Editing a minibinder against a Caenorhabditis PLC-beta PH domain

The target is a PLC-beta PH domain-containing protein from Caenorhabditis, possibly just one domain of it. The site is a patch of strands and loops with helices alongside, mixing hydrophobic and charged side chains. A 78-residue minibinder meets it with its second and third helices and a loop between them.

Target sequence: MASKKAIPSCLTDGELRFFKYEDGTNSMSRLDKLVRLQIDPKPYILYWRYKDKMVFKAKELSNEKNYLYLERIYDVRVGKPTDFELGPNEKSYERNFLTVVSGSSITNLKFTHFVYLGKEEKSLHAFSDALFNLVQRTKREEHGLLYHFKKKRVSLF

Starting binder: SPPVEATPAVLAGLSEESLAQILEQALDQVDRAEDEEFDDSEDNYLYVEDPDGNRYKLNGRQLKQLFQAYMAARAAAQ

Co-folded model of the target and the binder:
């Protein structure tokens, strides 16, 4: 039986490569680890990992080090970040930025930045559009983990 | 002879084509690596080759510098 809606393969396959971008004042470069940005199969989260194994547990809700809840994403942006100034050496790749805006409320927003490594800007835009559409679908269908708990008790044991 | 370390000075002397080729090779090797030790350790090197057959080595910090050099060269060519 086909699922209700298929998740686009660009969100599940981890084909697009990024640098995680960190806000650091002590570094010559704010580019951090290479990551793959993916959606879990349910889907509930956007998560990132580099080549090694990373285990996400649904029980770890309060610290969003390597994942974001889809239901808490407000916006997905491609291009120059708006929440800080790029250094002179970073302007050449400002079009490669992906910014995920998330949070518990519009007064408590978190900006999570990644820098796309590929040559094809249209692949980045397609990823961004697919992610935003999935976020909108998640909210419209009340699919997120918190909605699930609210409407129907689910044991995580 | 041994591979040349991909310092910023070395990278600044490379063409956009050479930077693109060695960047792609480096990223492909990271994808095939079985553990995480490369991406943050100065002791772990990847080895790459430009179109002329020159060999380079780079660690995780130098991979970031390579990406930056490539993007700067690409922007300058436009």
């Amino acid at each position: 039986m086909a699922s209700k809606k298929a998740i686009p393969s660009c969100l599940t396959d981890g084909e697009l490569r990024f640098f995680k971008y960190e806000d650091g004042t002590n570094s010559m470069s704010r580019l951090d680890k290479l990551v793959r940005l993916q959606i879990d199969p349910k889907p509930y989260i956007l998560y990132w990992r580099y080549k090694d194994k990373m285990v996400f547990k649904a029980k770890e809700l309060s610290n969003e080090k390597n994942y974001l809840y889809l239901e808490r994403i407000y916006d997905v942006r491609v291009g120059k970040p708006t929440d800080f100034e790029l250094g002179p050496n970073e302007k050449s790749y400002e079009r490669n930025f992906l910014t995920v805006v998330s949070g518990s409320s519009i007064t408590n927003l978190k900006f999570t930045h990644f820098v796309y490594l590929g040559k094809e800007e249209k692949s980045l835009h397609a990823f961004s559009d697919a992610l935003f559409n999935l976020v909108q679908r998640t909210k419209r269908e009340e699919h997120g983990l918190l909605y699930h708990f609210k409407k129907k008790r689910v044991s995580l044991f | 002879s041994p591979p040349v370390e991909a310092t910023p000075a070395v990278l600044a002397g490379l063409s956009e084509e050479s930077l693109a080729q060695i960047l792609e090779q480096a990223l492909d090797q990271v994808d095939r690596a079985e553990d995480e030790e490369f991406d943050d350790s100065e002791d772990n090197y990847l080895y790459v080759e430009d179109p002329d057959g020159n060999r380079y080595k780079l660690n995780g910090r130098q991979l970031k510098q390579l990406f930056q050099a490539y993007m700067a060269a690409r922007a300058a060519a436009q």

All structures and changes in binding here are computed from modelled interfaces, and none is measured. Each mutant is built on and compared with the template, the best design so far.

The first mutant carries R74I. The binder's Arg74, in the third helix, hydrogen-bonds to the backbone of target Lys119. Predicted affinity falls sharply. No reliable bound arrangement emerges, but isoleucine's side chain cannot donate a hydrogen bond, which may explain the loss.

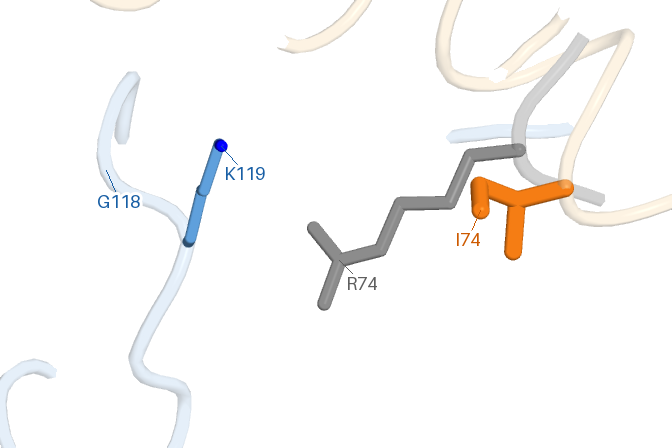
R74I beside target Gly118 and Lys119, with the old side chain gray, the new one orange and the target blue. The close-ups each come from a single predicted structure, whose polar contacts are dashed; the discussion ignores those that don't recur across predictions.

Q68D alters the same helix, where Gln68 hydrogen-bonds to target Ser29 and Tyr93 and rests against Leu31 and Tyr93. The mutant is predicted to bind far worse, and its placement is uncertain. Aspartate is shorter and charged, so it probably cannot replace those contacts.

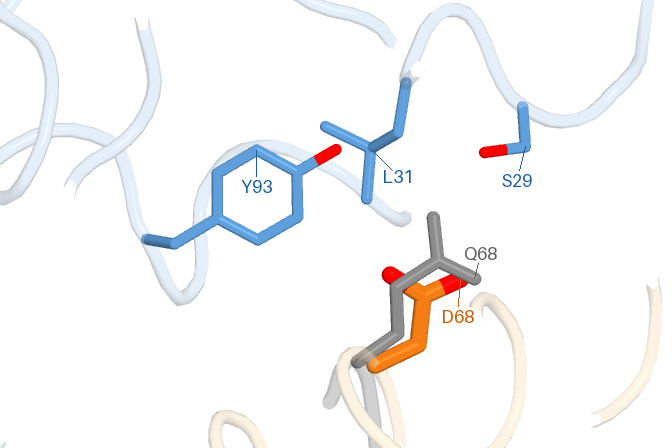
Q68D with target Ser29, Leu31 and Tyr93.

E36D and D39N both lie in the binder's loop. Glu36 sits near the like charge of target Asp52, while Asp39 has no lasting partner. Predicted binding is essentially unchanged. Asp36 leans on target Tyr50 and Lys51, and Asn39 touches Lys33 and hydrogen-bonds to the Leu34 backbone, but the binder's Asp31 stops packing against target Arg17. These changes may cancel out.

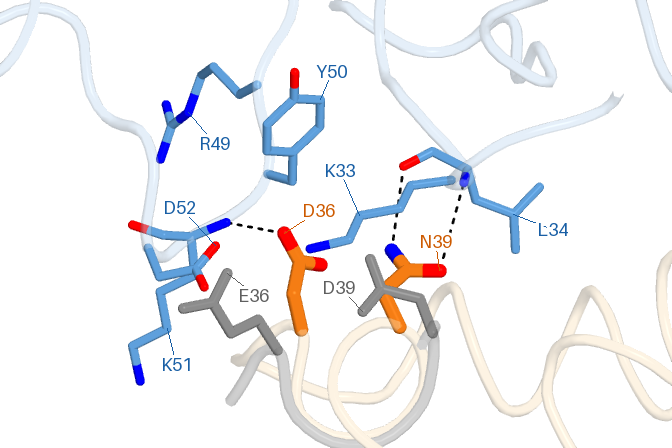
E36D and D39N with target Lys33, Leu34, Tyr50, Lys51 and Asp52.

Another mutant pairs A20E, at a second-helix alanine that grazes target Lys119, with E36F, replacing the glutamate near target Asp52. Predicted affinity holds steady. Glu20 forms a salt bridge with Lys119 and Phe36 lies against target Lys51, yet the binder's Asp28 loses its salt bridge to target Arg17, perhaps offsetting them.

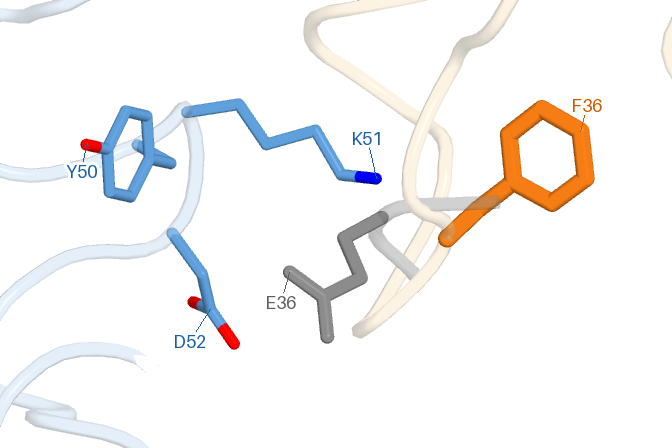
E36F with target Tyr50, Lys51 and Asp52.

L63R and F67L come together in the third helix. Leu63 only brushes target Leu34, whereas Phe67 nestles among target Phe19, Leu31, Tyr93, Val115 and Leu117. The result is a large predicted loss, with no dependable model of the complex. Either a charge near hydrophobic surface or the removal of the ring could be responsible.

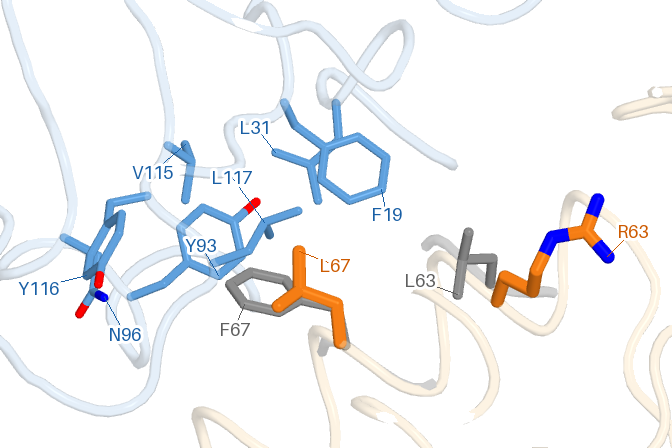
F67L and L63R with target Phe19, Leu31, Tyr93, Val115 and Leu117.

R32E changes a second-helix arginine with no stable target contact, and R74Q replaces the arginine bonded to the target's Lys119 backbone. This pair is predicted to diminish binding. Neither new residue holds on to the target. The missing hydrogen bond is a plausible cause, as with R74I, though the charge reversal may contribute.

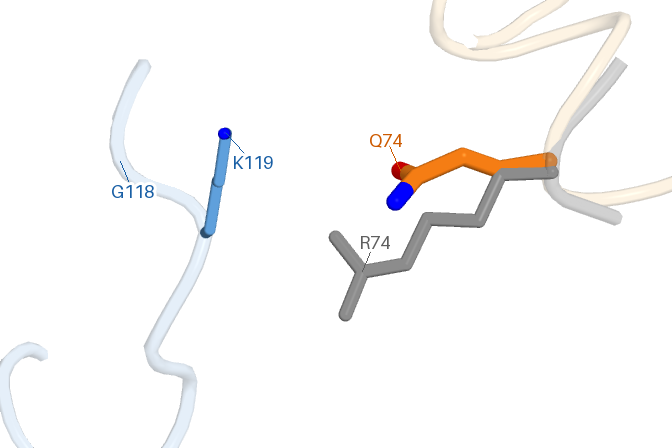
R74Q with target Gly118 and Lys119.

Next come D31T and M71Q. Asp31, in the second helix, forms salt bridges with target Arg17 and Arg36 and a backbone hydrogen bond with Lys51; Met71, in the third, rests on target Ser92 and Tyr93. The mutant is predicted to bind more weakly. Thr31 makes only a backbone hydrogen bond with Arg36, while Gln71 keeps the methionine's partners. The binder shifts, losing Asp28's salt bridge and bringing its Arg74 near the like charge of target Arg95. Poorer charge pairing may be the cost, but the edits cannot be separated.

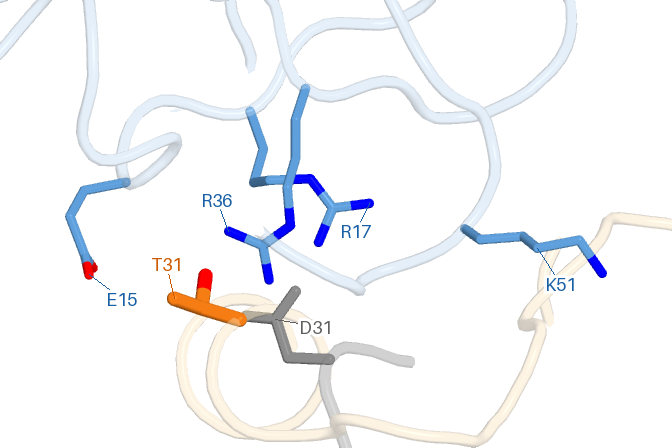
D31T with target Arg17, Arg36 and Lys51.

D31F, made alone, replaces that same salt-bridging aspartate with an aromatic ring. Predicted affinity rises, and this mutant becomes the template. Phe31 packs against target Arg17, Leu34, Val35, Arg36 and Lys51, and makes a backbone hydrogen bond with Arg36. Arginine and lysine have long hydrocarbon stems, so a positively charged patch can welcome a ring. That broad packing apparently outweighs the salt bridges, and a small threonine could not supply it.

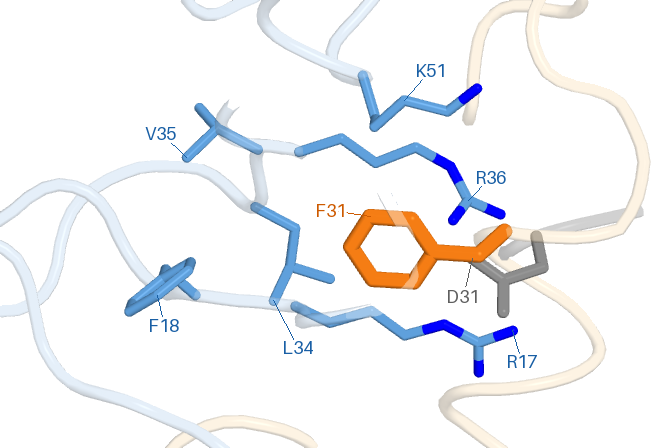
D31F with target Arg17, Leu34, Val35, Arg36 and Lys51.

A33S and S41D return to the loop, where Ala33 has a backbone hydrogen bond with target Lys51 and Ser41 has no consistent contact. The prediction hardly moves. Ser33 keeps the bond and Asp41 finds no partner. Elsewhere, the binder's Lys64 gains a bond to the target's Asp32 backbone while its Asp39 approaches the like charge of target Asp52, possibly an even trade.

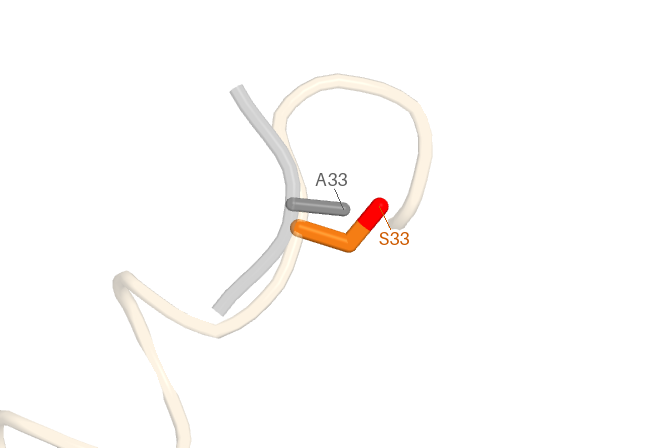
A33S, with no target residue near enough to draw.

F67L now appears alone, at the ring surrounded by target Phe19, Leu31, Tyr93, Val115 and Leu117. The mutant is predicted to bind much more weakly, and no trustworthy placement is found. Leucine is hydrophobic too, so the ring's size and flat shape seem to matter. This edit could account for the earlier loss alongside L63R.

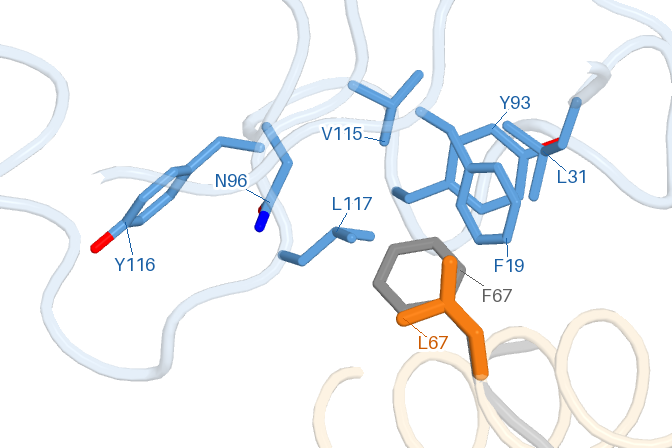
F67L with target Phe19, Leu31, Tyr93, Val115 and Leu117.

L63W enlarges the leucine that just reaches target Leu34. Predicted affinity falls steeply. Trp63 packs against target Phe19 and Leu34, so the contacts do not explain the result; the bulky ring may strain the fit.

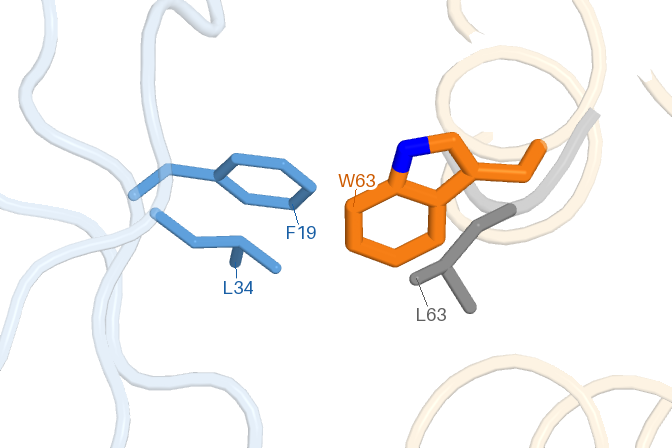
L63W with target Phe19 and Leu34.

E36A trims the loop glutamate, which in this template makes a backbone hydrogen bond with target Lys51. The mutant is predicted to bind about as well as before. Ala36 touches target Lys53, and the binder's Lys64 again picks up the target's Asp32 backbone. The glutamate side chain appears dispensable here.

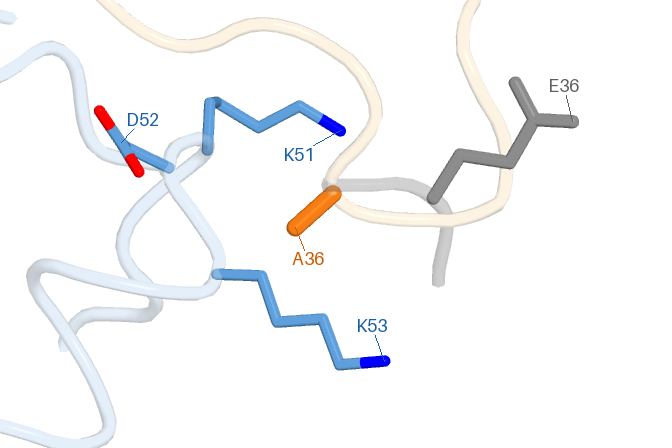
E36A with target Lys51, Asp52 and Lys53.

L27I and K64R are conservative edits, one in each contacting helix. Leu27 lies against target Leu34 and Leu117; Lys64 lies along target Phe19, Leu31 and Asp32, hydrogen-bonding to the Leu31 backbone. Together they are predicted to boost binding greatly, and both join Phe31 in the new template. Ile27 adds packing on target Arg17, and Arg64 bonds to the backbones of both Leu31 and Asp32, as suits arginine's broad donor group. The binder's Phe31 gains target Tyr50 and a backbone-to-backbone bond with Asp52, while Ala33 loses its bond to target Lys51. The whole interface may seat more snugly, but neither edit can take the credit alone.

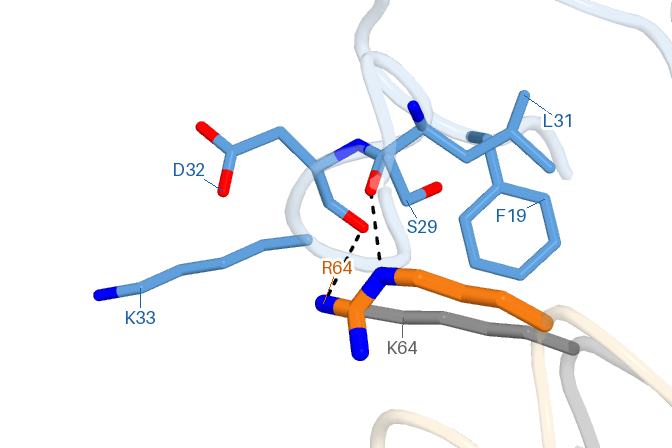
K64R with target Phe19, Leu31 and Asp32.

D28Y replaces a second-helix aspartate salt-bridged to target Arg17, and E34M a loop glutamate that skims target Lys53. A large predicted loss follows. Neither new side chain settles on the target, and the binder's Glu24 and Ile27 also lose Arg17. New contacts with target Lys33 and Tyr93 do not compensate. Releasing Arg17 is the likeliest cause, although E34M may share the blame.

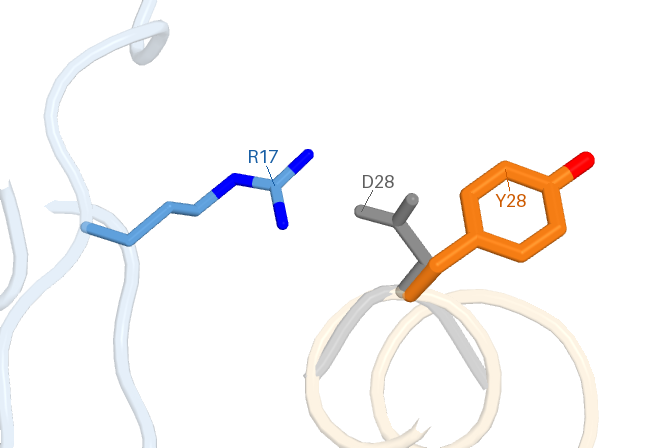
D28Y with target Arg17.

R32H and E36D alter Arg32, which lightly touches target Asp52, and Glu36, now resting on target Lys51. The mutant is predicted to bind far worse. His32 has no steady partner and Asp36 scarcely reaches Lys51. These small contact changes do not explain so large a drop, particularly as an earlier mutant tolerated E36D.

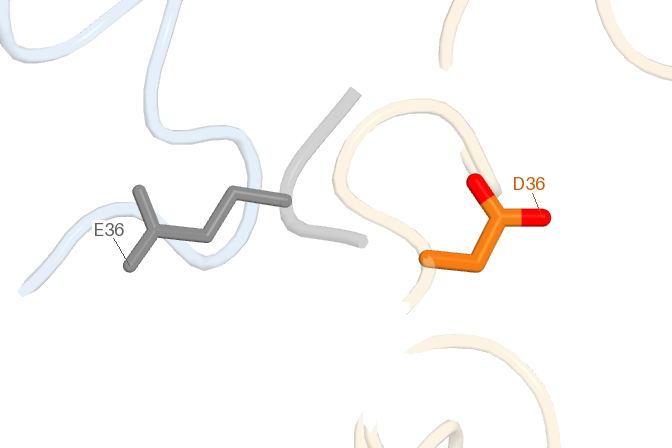
E36D, with the old binder overlaid on the new pose and no target residue near enough to draw.

A33P changes the loop alanine, now only in faint contact with target Lys51. Predicted affinity falls a long way. Pro33 is just as peripheral, but the binder's Glu24, Ile27 and Phe31 lose target Arg17, Leu34 and Tyr50, respectively. Serine was tolerated here in the previous template, so proline's rigid backbone may be disturbing the adjoining helix.

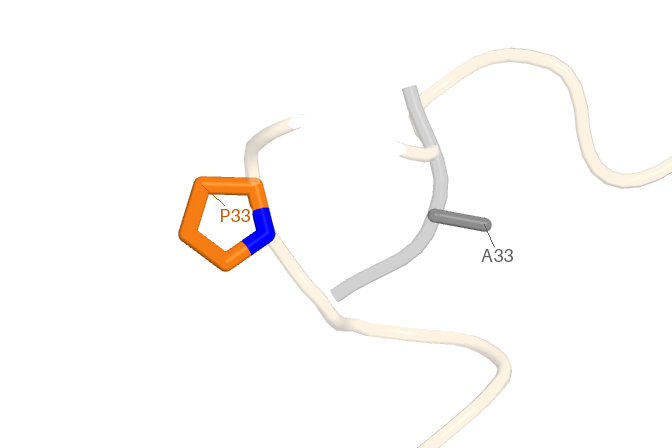
A33P, with the old binder overlaid on the new pose and no target residue near enough to draw.

The best design overall carries L27I, D31F and K64R. It is predicted to bind far more tightly than the start, with a confidently modelled interface.

Final binder: SPPVEATPAVLAGLSEESLAQILEQAIDQVFRAEDEEFDDSEDNYLYVEDPDGNRYKLNGRQLRQLFQAYMAARAAAQ

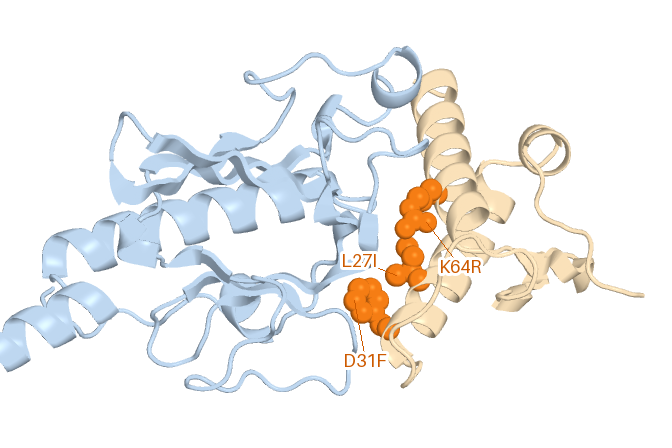
The final complex, with the target pale blue, the binder pale orange and side chains that differ from the start as orange spheres.

For this target, the predictions favor aromatic rings at binder positions 31 and 67, one spanning the target's Arg17, Leu34, Arg36 and Lys51, the other filling the hydrophobic patch around Phe19 and Tyr93. They favor isoleucine at 27 together with arginine at 64, acidic residues at 24 and 28 facing target Arg17, and a long hydrogen-bond donor at 74 for the target's Lys119 backbone. Glutamine at 68 and methionine at 71, both near target Tyr93, seem worth keeping. Loop edits offer no predicted gain. The predictions argue against shrinking the ring at 67, adding bulk at 63, putting aspartate at 68 or placing proline at 33.